A binder for this site on the VRR-NUC domain-containing protein from Pseudomonadota has to handle several kinds of chemistry at once. The target's helices place acidic and basic side chains beside nonpolar ones, while its amino terminus and nearby loops expose polar groups. Covering this surface strips water from all of them, and each buried polar group needs a new partner.

Target sequence: MLESYIERAVCRHAQSTGWIVRKLQWAGRISGPDRFFAKAGRVVLIEFKQTGKRPNKAQAREIHRLKSHGVEVHAVDTIEDGIRILGGKHPARSDADII

Starting design, an antibody Fv: VH: QVQLVQSGAEVKKPGASVKVSCKAFGYTSTDYLIHWVRQAPGQGLEWVGWILPYNGYTNYAQKFQGRVTMTRDTSISTAYMELSRLRSDDTAVYYCARRDEKKKHKDTFDYWGQGTMVTVSS VL: DIQMTQSPSSVSASVGDRVTIACRASQSINNLLNWYQQRPGKAPQLLIYAASNLASGVPSRFSGSGSGTDFTLTINSLQPEDFATYYCQQTYSDKWTFGGGTKLEIK

The predicted pose of the binder on its target:
Amino acid sequence: MLESYIERAVCRHAQSTGWIVRKLQWAGRISGPDRFFAKAGRVVLIEFKQTGKRPNKAQAREIHRLKSHGVEVHAVDTIEDGIRILGGKHPARSDADII
Amino acid sequence: QVQLVQSGAEVKKPGASVKVSCKAFGYTSTDYLIHWVRQAPGQGLEWVGWILPYNGYTNYAQKFQGRVTMTRDTSISTAYMELSRLRSDDTAVYYCARRDEKKKHKDTFDYWGQGTMVTVSS
Amino acid sequence: DIQMTQSPSSVSASVGDRVTIACRASQSINNLLNWYQQRPGKAPQLLIYAASNLASGVPSRFSGSGSGTDFTLTINSLQPEDFATYYCQQTYSDKWTFGGGTKLEIK
């Protein structure tokens, strides 16, 4: 499946289940993840790919760097993987619990 | 081993509904999409749609939108396809098929059910 | 939706022949095309994925080619078990579609 169909379906599902969904544009960087998802204190970045494709070397390095700083980042090449990721367990509740 | 076992043949009158089941064996049913494909006698394959058993999310071919409903019961690892307002041209073998989620070629069917003949006649 | 047109609808051939089956998409689908074989009374089986890759256990006499809108399945040196119906399928969009099929019959 082409990545734009996957992205559209996952984003629609996320919105319908209470996620804040944003498209990311990275100033000075072209290899960052495509989408930002936030719900109940959980932030998830997702890089969408055509089914069967993997992130290129530059994208994979950026994903690794973000993960090493504690950011939840996934590369997704199917609708169901995106849905499962967003349906998974949350780390902590909202930032209000930190105060 | 992985196996998909479908419900038995059905004979229906025009205007009725039919519900075909597909029970999964030998794998975790919530890990894989189930697609439905039908084939009228002597005709080609026709994609009906899919269900994600994890949460019940569905995607239907435009032709069946409004007449088909796909559901699942995860406690018995079973997917269902219901087709309403049956017509004689809905007479077909209905297959369930598992989409391969764990390999390089994820947009393929790796296992098929045996098929369920649905006959719609007066 | 993306329409898939197969030609010919049927072909008669002999064991040992080379057969080519065509599939055309109504729009570009990149390489996101599969080929299935269906023997009489059986469920379809995957032959080729992503236009040109043989599925596991498929004999090397089968090959696929093409990208964009025009695709071919080629069977070199037909065997008795190859007399079946062949379907192409696009997986480019979220609405999958099959070609109309090509029946390969023994001459």
């Amino acid at each position: 499946m082409l990545e734009s169909y996957i992205e559209r379906a996952v984003c629609r599902h996320a919105q319908s289940t209470g996620w804040i969904v944003r498209k990311l544009q990275w100033a000075g960087r072209i290899s960052g993840p495509d989408r930002f998802f936030a719900k109940a204190g959980r932030v998830v970045l997702i890089e969408f790919k055509q089914t069967g494709k993997r992130p290129n070397k530059a994208q994979a390095r950026e994903i690794h760097r973000l993960k090493s700083h504690g950011v939840e980042v996934h590369a997704v090449d199917t609708i169901e993987d995106g849905i499962r990721i967003l349906g998974g367990k949350h780390p902590a509740r909202s930032d209000a619990d930190i105060i | 081993q992985v196996q998909l076992v479908q419900s038995g043949a059905e004979v229906k009158k025009p205007g009725a509904s039919v519900k075909v089941s597909c029970k999964a064996f030998g794998y975790t049913s919530t890990d894989y999409l189930i697609h439905w494909v039908r084939q009228a006698p002597g005709q080609g394959l026709e994609w009906v749609g899919w269900i994600l058993p994890y949460n019940g999310y569905t995607n239907y071919a435009q032709k069946f939108q409004g007449r088909v409903t796909m559901t699942r019961d995860t406690s018995i690892s079973t997917a269902y396809m219901e087709l309403s307002r049956l017509r004689s041209d809905d007479t077909a073998v209905y297959y369930c098929a598992r989409r391969d989620e764990k390999k390089k070629h994820k947009d393929t069917f790796d296992y098929w059910g045996q098929g369920t003949m649905v006959t719609v006649s007066s | 939706d993306i329409q898939m047109t197969q030609s010919p609808s049927s072909v008669s051939a002999s064991v040992g022949d080379r057969v080519t089956i065509a599939c055309r998409a109504s729009q570009s689908i990149n390489n996101l095309l599969n080929w299935y074989q269906q023997r009489p009374g059986k469920a379809p089986q995957l032959l080729i994925y992503a236009a040109s890759n043989l599925a596991s256990g498929v004999p090397s006499r089968f090959s696929g080619s093409g990208s964009g809108t025009d695709f071919t399945l080629t069977i070199n040196s037909l065997q008795p078990e190859d007399f079946a119906t062949y379907y192409c399928q696009q997986t480019y969009s979220d609405k999958w579609t099959f070609g109309g099929g090509t029946k390969l019959e023994i001459k």

All structures and binding effects described here are computed, and none is measured. Binder residues are marked heavy or light, and numbering runs sequentially along each chain without following an antibody scheme.

In the starting model, the heavy chain covers the target helix carrying Ile79, Glu80, Ile83 and Arg84. The light chain meets target Met1, Leu2, Tyr5 and Gln50.

## Trial 1: heavy position 57

The predicted effect of heavy p.Tyr57Phe, in CDR-H2, is neutral relative to the starting design. The tyrosine rests against target Ile83, and phenylalanine keeps that contact while also reaching target His13. The replacement removes only a hydroxyl, which seems to contribute little in this pose. The starting design remains the best design so far.

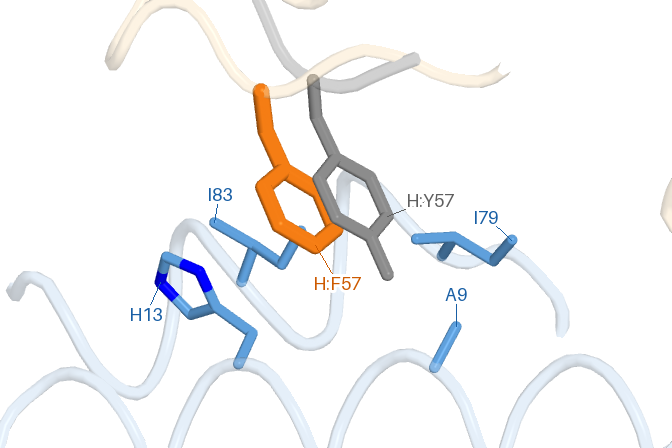
Heavy p.Tyr57Phe is shown with the old side chain in gray, the new one in orange, and target Ala9, His13, Ile79 and Ile83 in blue. Throughout, dashed lines are the polar contacts of just the one model drawn; only those that persist from model to model count as bonds in the text.

## Trial 2: light position 94

Light p.Asp94Glu, in CDR-L3, has a strongly negative predicted effect. Aspartate lies against target Met1 and Tyr5, whereas the variant cannot be placed reliably on the target. Glutamate keeps the charge and adds a methylene group, so length may be the difficulty, although there are no trustworthy new contacts to confirm it. Aspartate stays.

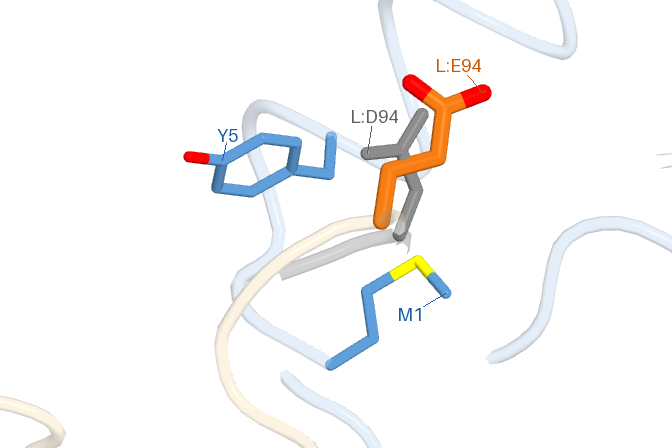
Light p.Asp94Glu is laid onto the earlier pose beside target Met1 and Tyr5.

## Trial 3: heavy position 101

For heavy p.Glu101Leu, in CDR-H3, the predicted effect is positive. The glutamate forms a salt bridge with target Arg84, but it also presses on target Glu80 and sits close to the negative charges of both that residue and target Asp81. Leucine is uncharged and only grazes Glu80. Elsewhere, heavy Lys103 comes into contact with target Arg54, despite their like charges.

Since leucine adds little contact, relief of repulsion from the acidic patch is the likeliest explanation. A salt bridge has to be weighed against all the charges around it. The replacement is carried forward in the best design so far.

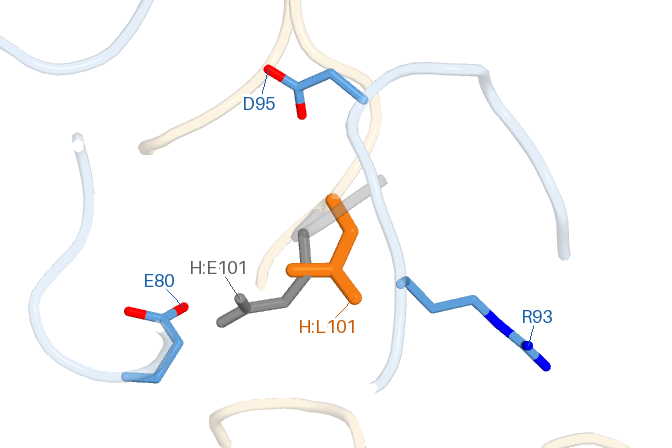
Heavy p.Glu101Leu appears with target Glu80, Arg93 and Asp95, with the old binder laid onto the new pose.

## Trial 4: light position 32

With light p.Leu32Tyr, in CDR-L1, the predicted effect is strongly negative. Leucine sits against target Met1 and Gln50, and the tyrosine variant yields no dependable model of the complex. A longer, flatter side chain may fit this spot less well than leucine does. The replacement is dropped.

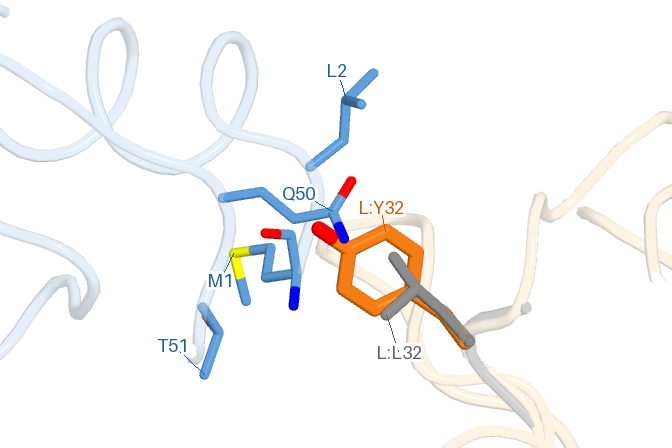
Light p.Leu32Tyr is superimposed on the earlier pose near target Met1, Leu2, Gln50 and Thr51.

## Trial 5: light position 92

Light p.Tyr92Phe, in CDR-L3, is neutral in its predicted effect. Either residue makes a backbone-to-backbone hydrogen bond with target Leu2 and leans on target Leu2 and Tyr5. These contacts survive without the hydroxyl, which probably explains the tolerance, even though heavy Lys106 loses touch with target Thr78. The best design so far keeps tyrosine.

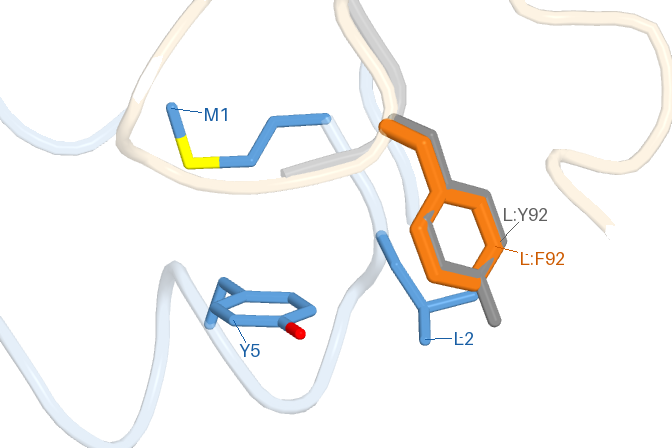
Light p.Tyr92Phe is shown with target Met1, Leu2 and Tyr5.

## Trial 6: heavy position 54

A large negative predicted effect follows heavy p.Tyr54Arg, in CDR-H2. Tyrosine lies against target Arg84, while the variant's position on the target is uncertain. An aromatic ring is generally a good neighbour for arginine, so exchanging it for another positive charge plausibly trades packing for repulsion. Tyrosine is retained.

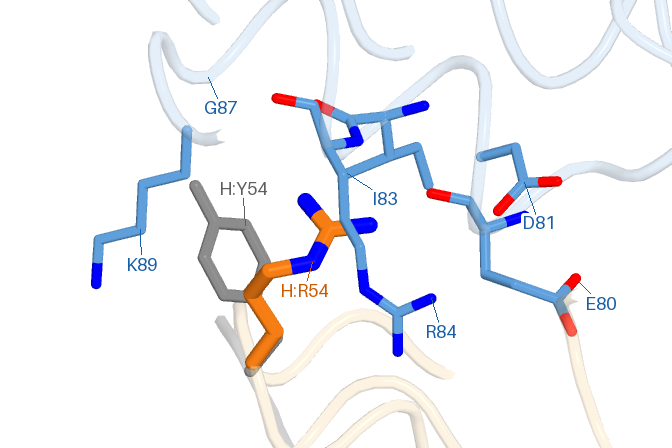
Heavy p.Tyr54Arg is laid onto the earlier pose among target Glu80, Asp81, Ile83, Arg84, Gly87 and Lys89.

## Trial 7: heavy position 32

Heavy p.Tyr32Leu, in CDR-H1, has a positive predicted effect. Tyrosine only brushes target Arg84, and leucine has similarly faint contact with target Glu80, but the binder shifts on the target. Heavy His105 now touches and hydrogen-bonds to target Asp77, and light Trp96 meets target Met1. Heavy Lys103 leaves its like-charged neighbour, target Arg54, and heavy Lys106 loses contact with target Thr51.

The benefit therefore seems indirect: a residue at the edge of the interface may change how the whole binder settles. This variant becomes the best design so far.

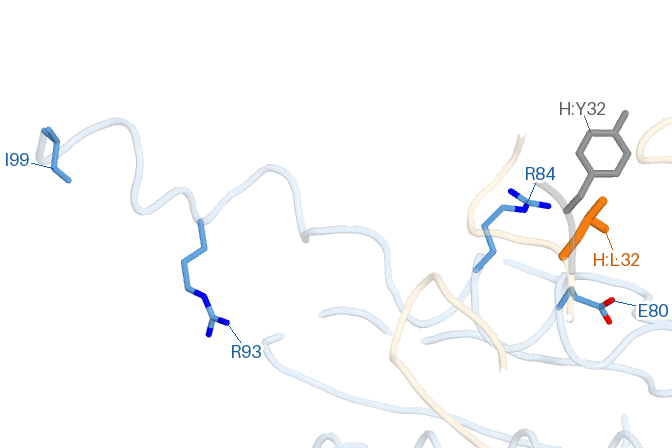
Heavy p.Tyr32Leu is shown with target Glu80, Arg84, Arg93 and Ile99.

## Trial 8: heavy position 31

The predicted effect of heavy p.Asp31Tyr, in CDR-H1, is negligible. Aspartate by now forms a salt bridge with target Arg84, whereas tyrosine packs against target Ile83 and Arg84. The pose moves as well. Heavy Lys106 gains a salt bridge with target Asp77 and contact with target Thr78, while heavy His105 leaves Asp77 and heavy Asp107 loses its hydrogen bond to the target Met1 backbone. Gains and losses appear to cancel, and aspartate stays.

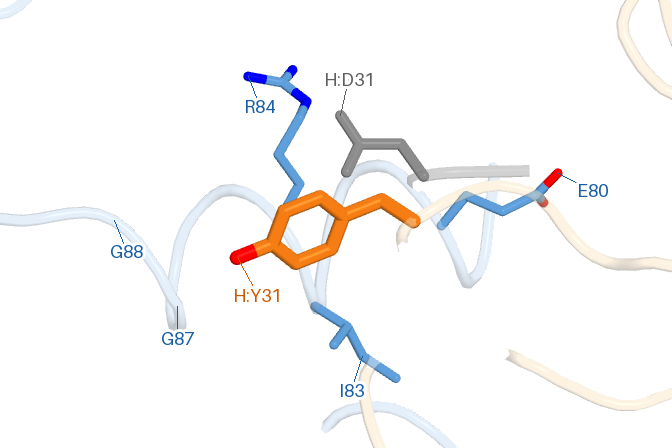
Heavy p.Asp31Tyr appears beside target Glu80, Ile83, Arg84, Gly87 and Gly88.

## Trial 9: light position 93

For light p.Ser93Val, in CDR-L3, the predicted effect is strongly negative. Serine and valine both rest on target Tyr5. Elsewhere, heavy His105 loses target Asp77, heavy Lys106 forms a salt bridge with that residue, and heavy Tyr57 gains contacts with target His13 and Ser16. These changes do not explain so large a loss. Serine is kept.

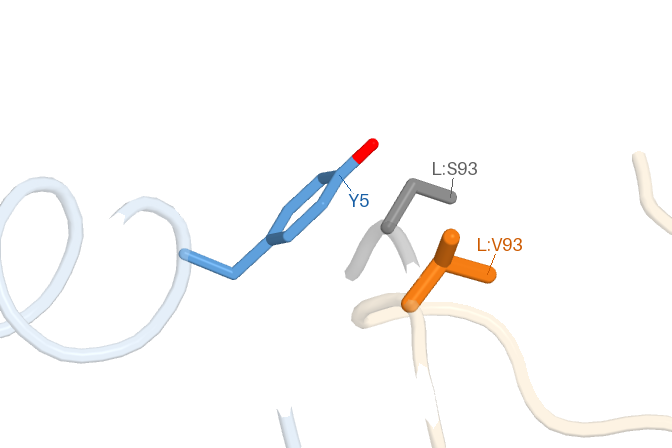
Light p.Ser93Val is shown next to target Tyr5.

## Trial 10: heavy position 33

Heavy p.Leu33His, in CDR-H1, brings a positive predicted effect. Leucine touches target Glu80 and hydrogen-bonds to it through the binder's backbone. Histidine preserves this arrangement, adds a side-chain hydrogen bond to Glu80 and reaches target Ile79. Meanwhile heavy Tyr57 gains contact with target His13 and a hydrogen bond to target Ser16, and heavy Lys106 takes over from heavy His105 against target Asp77.

Histidine probably suits this spot because its compact ring offers both a donor for the carboxylate and a surface for the isoleucine. It joins the two earlier replacements in the best design so far.

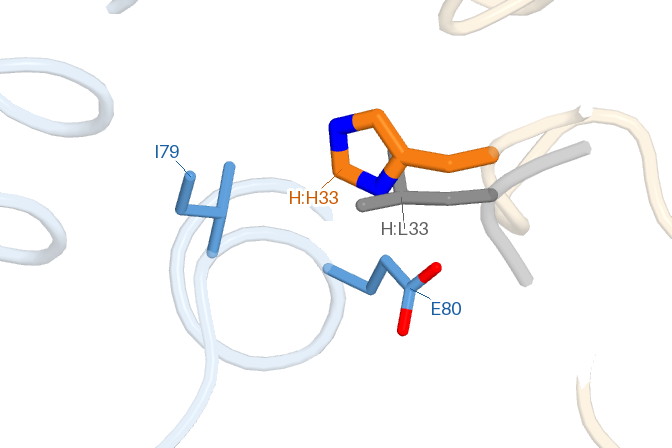
Heavy p.Leu33His is shown with target Ile79 and Glu80.

## Trial 11: heavy position 33

The predicted effect of heavy p.His33Tyr is negative. Tyrosine still contacts target Ile79 and Glu80, but neither its side chain nor its backbone hydrogen-bonds to Glu80. Heavy Arg99 also loses its salt bridge with Glu80, heavy Asp107 ends up near that like charge, and heavy Tyr57 parts from target Arg12. The larger ring seems to disturb the polar network around the glutamate, so histidine remains.

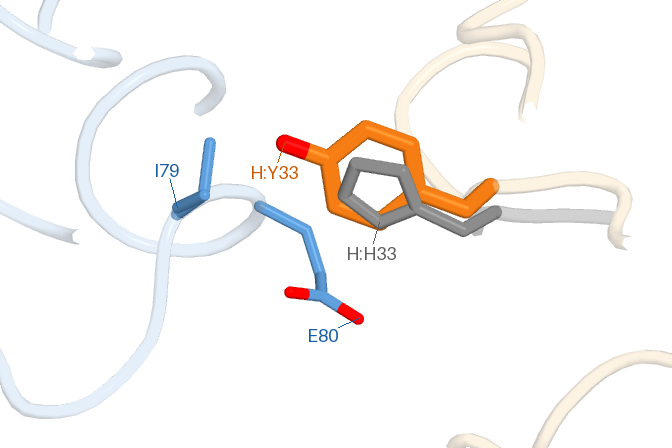
Heavy p.His33Tyr is shown with target Ile79 and Glu80.

## Trial 12: light position 32

Light p.Leu32Ile has a strongly negative predicted effect. Isoleucine keeps leucine's contact with target Gln50 but no longer reaches target Met1. Across the interface, heavy His33 loses its backbone hydrogen bond to target Glu80, heavy Tyr54 leaves target His13, and heavy Tyr57 leaves target Arg12. The two side chains are isomers that branch at different carbons, which suggests that shape matters here beyond hydrophobicity. Leucine stays.

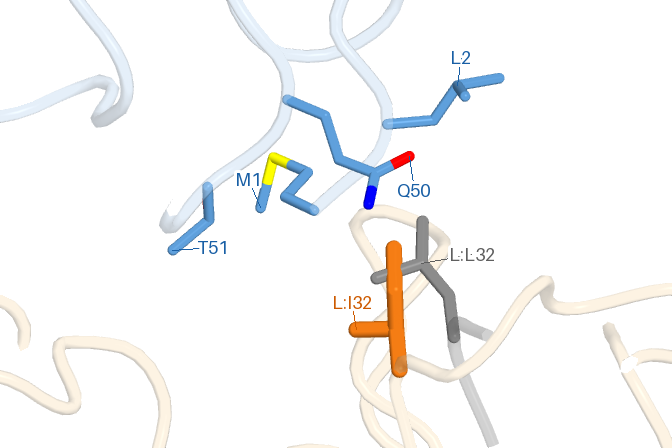
Light p.Leu32Ile appears with target Met1, Leu2, Gln50 and Thr51.

## Trial 13: heavy position 31

With heavy p.Asp31Glu, the predicted effect is neutral. Glutamate maintains the salt bridge with target Arg84 and adds some packing against it, to no clear benefit, so aspartate is retained. The same exchange is very costly at light position 94, a reminder that how conservative a replacement is depends on its surroundings.

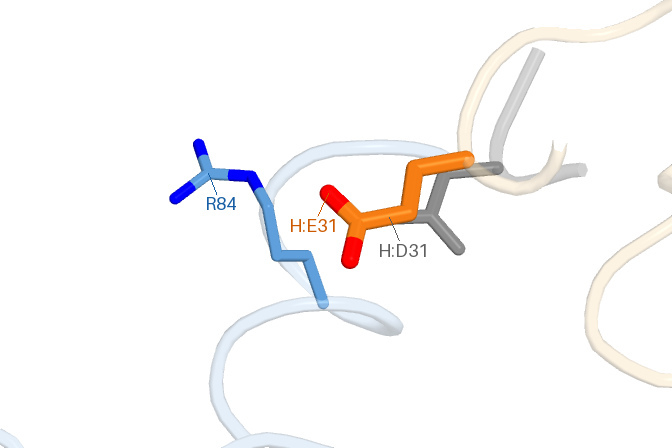
Heavy p.Asp31Glu is shown beside target Arg84.

## Trial 14: light position 32

Light p.Leu32Tyr, now made in a design carrying heavy Leu32 and His33, again has a strongly negative predicted effect. This time its contacts can be read. Tyrosine touches target Met1 and Gln50 as leucine does, reaches target Thr51, and hydrogen-bonds to Gln50 and the Thr51 backbone. Heavy Tyr54 also gains a hydrogen bond to the backbone of target Gly87.

However, heavy His33, Tyr54 and Tyr57 lose the same contacts as in trial 12. This shared pattern suggests that light Leu32 helps seat the whole Fv, and that richer local contacts do not repay a disturbance elsewhere. The replacement is not kept.

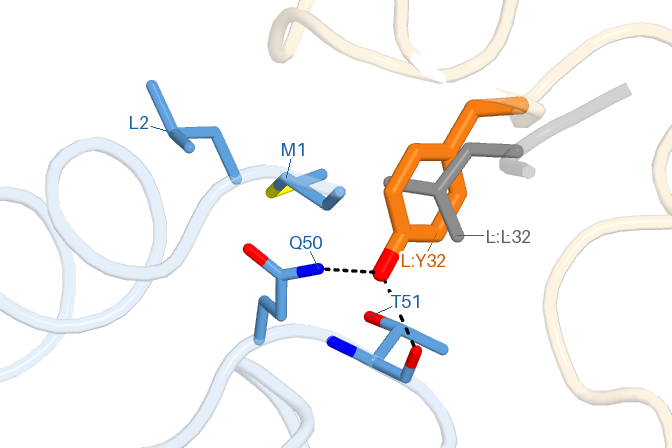
Light p.Leu32Tyr is shown with target Met1, Leu2, Gln50 and Thr51.

## Trial 15: heavy position 99

The predicted effect of heavy p.Arg99His, in CDR-H3, is large and negative. Arginine forms a salt bridge with target Glu80, and no reliable complex emerges for the variant. Histidine is shorter and mostly uncharged near neutral pH, so it probably cannot sustain that pairing. Arginine stays.

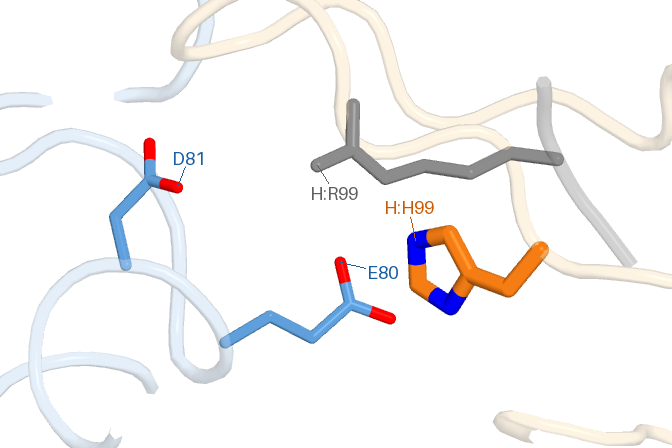
Heavy p.Arg99His is laid onto the earlier pose near target Glu80 and Asp81.

## Trial 16: heavy position 107

Heavy p.Asp107Leu, in CDR-H3, gives a strongly negative predicted effect. Aspartate hydrogen-bonds to the target Met1 backbone and to target Thr51, against which it also rests. The variant cannot be positioned with confidence. Leucine has a similar branching pattern but no side-chain acceptors, and it would presumably leave those polar groups without a partner. Aspartate is kept.

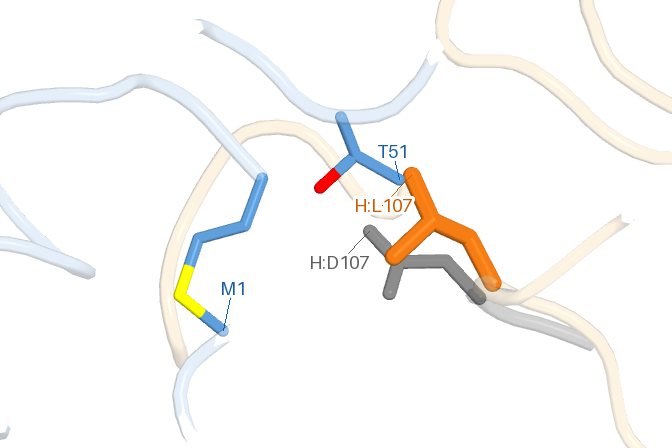
Heavy p.Asp107Leu is superimposed on the earlier pose beside target Met1 and Thr51.

## Trial 17: heavy position 99

For heavy p.Arg99Asn, the predicted effect is strongly negative. The arginine that pairs with target Glu80 is removed, and the model offers no trustworthy arrangement for the variant. Asparagine and histidine can both donate hydrogen bonds, so their results suggest that this position needs positive charge, reach or both. The best design so far is unchanged.

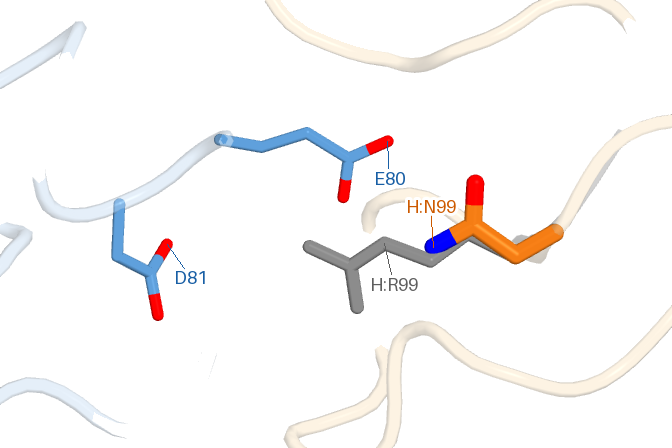
Heavy p.Arg99Asn is laid onto the earlier pose near target Glu80 and Asp81.

## The resulting design and its lessons

The best design overall carries heavy p.Tyr32Leu, p.Leu33His and p.Glu101Leu, with the light chain unchanged. Their combined predicted effect relative to the start is strongly positive, and the interface is modelled with confidence.

Final design: VH: QVQLVQSGAEVKKPGASVKVSCKAFGYTSTDLHIHWVRQAPGQGLEWVGWILPYNGYTNYAQKFQGRVTMTRDTSISTAYMELSRLRSDDTAVYYCARRDLKKKHKDTFDYWGQGTMVTVSS VL: DIQMTQSPSSVSASVGDRVTIACRASQSINNLLNWYQQRPGKAPQLLIYAASNLASGVPSRFSGSGSGTDFTLTINSLQPEDFATYYCQQTYSDKWTFGGGTKLEIK

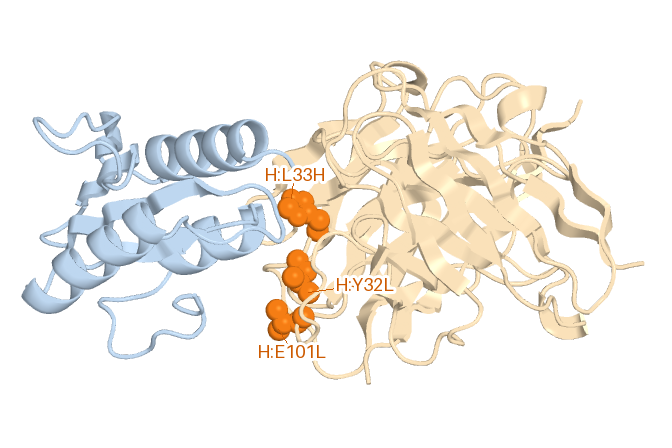
The whole final complex shows the target in pale blue, the binder in pale orange, and the side chains that differ from the start as orange spheres.

The predictions favor a binder that gives target Glu80 complementary partners: a long, positive arginine at heavy 99 and a compact hydrogen-bonding histidine at heavy 33. Nearby, they prefer leucine to an acid at heavy 101 and to tyrosine at heavy 32. At heavy 54, which finally lies against target His13 and Ile83, they favor the aromatic tyrosine over arginine.

Around the target's amino terminus, the favored design keeps the backbone hydrogen bonds of light Thr91 and Tyr92 and a hydrogen-bonding aspartate at heavy 107. It also keeps leucine's shape at light 32 and the short, polar serine and aspartate at light 93 and 94. Heavy 31 is more permissive, and heavy 57 and light 92 accept phenylalanine in the designs where it is tried.

For predicted binding, the things to avoid are negative charge beside target Glu80 and Asp81, a short neutral residue at heavy 99, a bulky ring at heavy 33, and a nonpolar side chain at heavy 107. At light 32, 93 and 94, the predictions disfavor even modest changes of side-chain shape.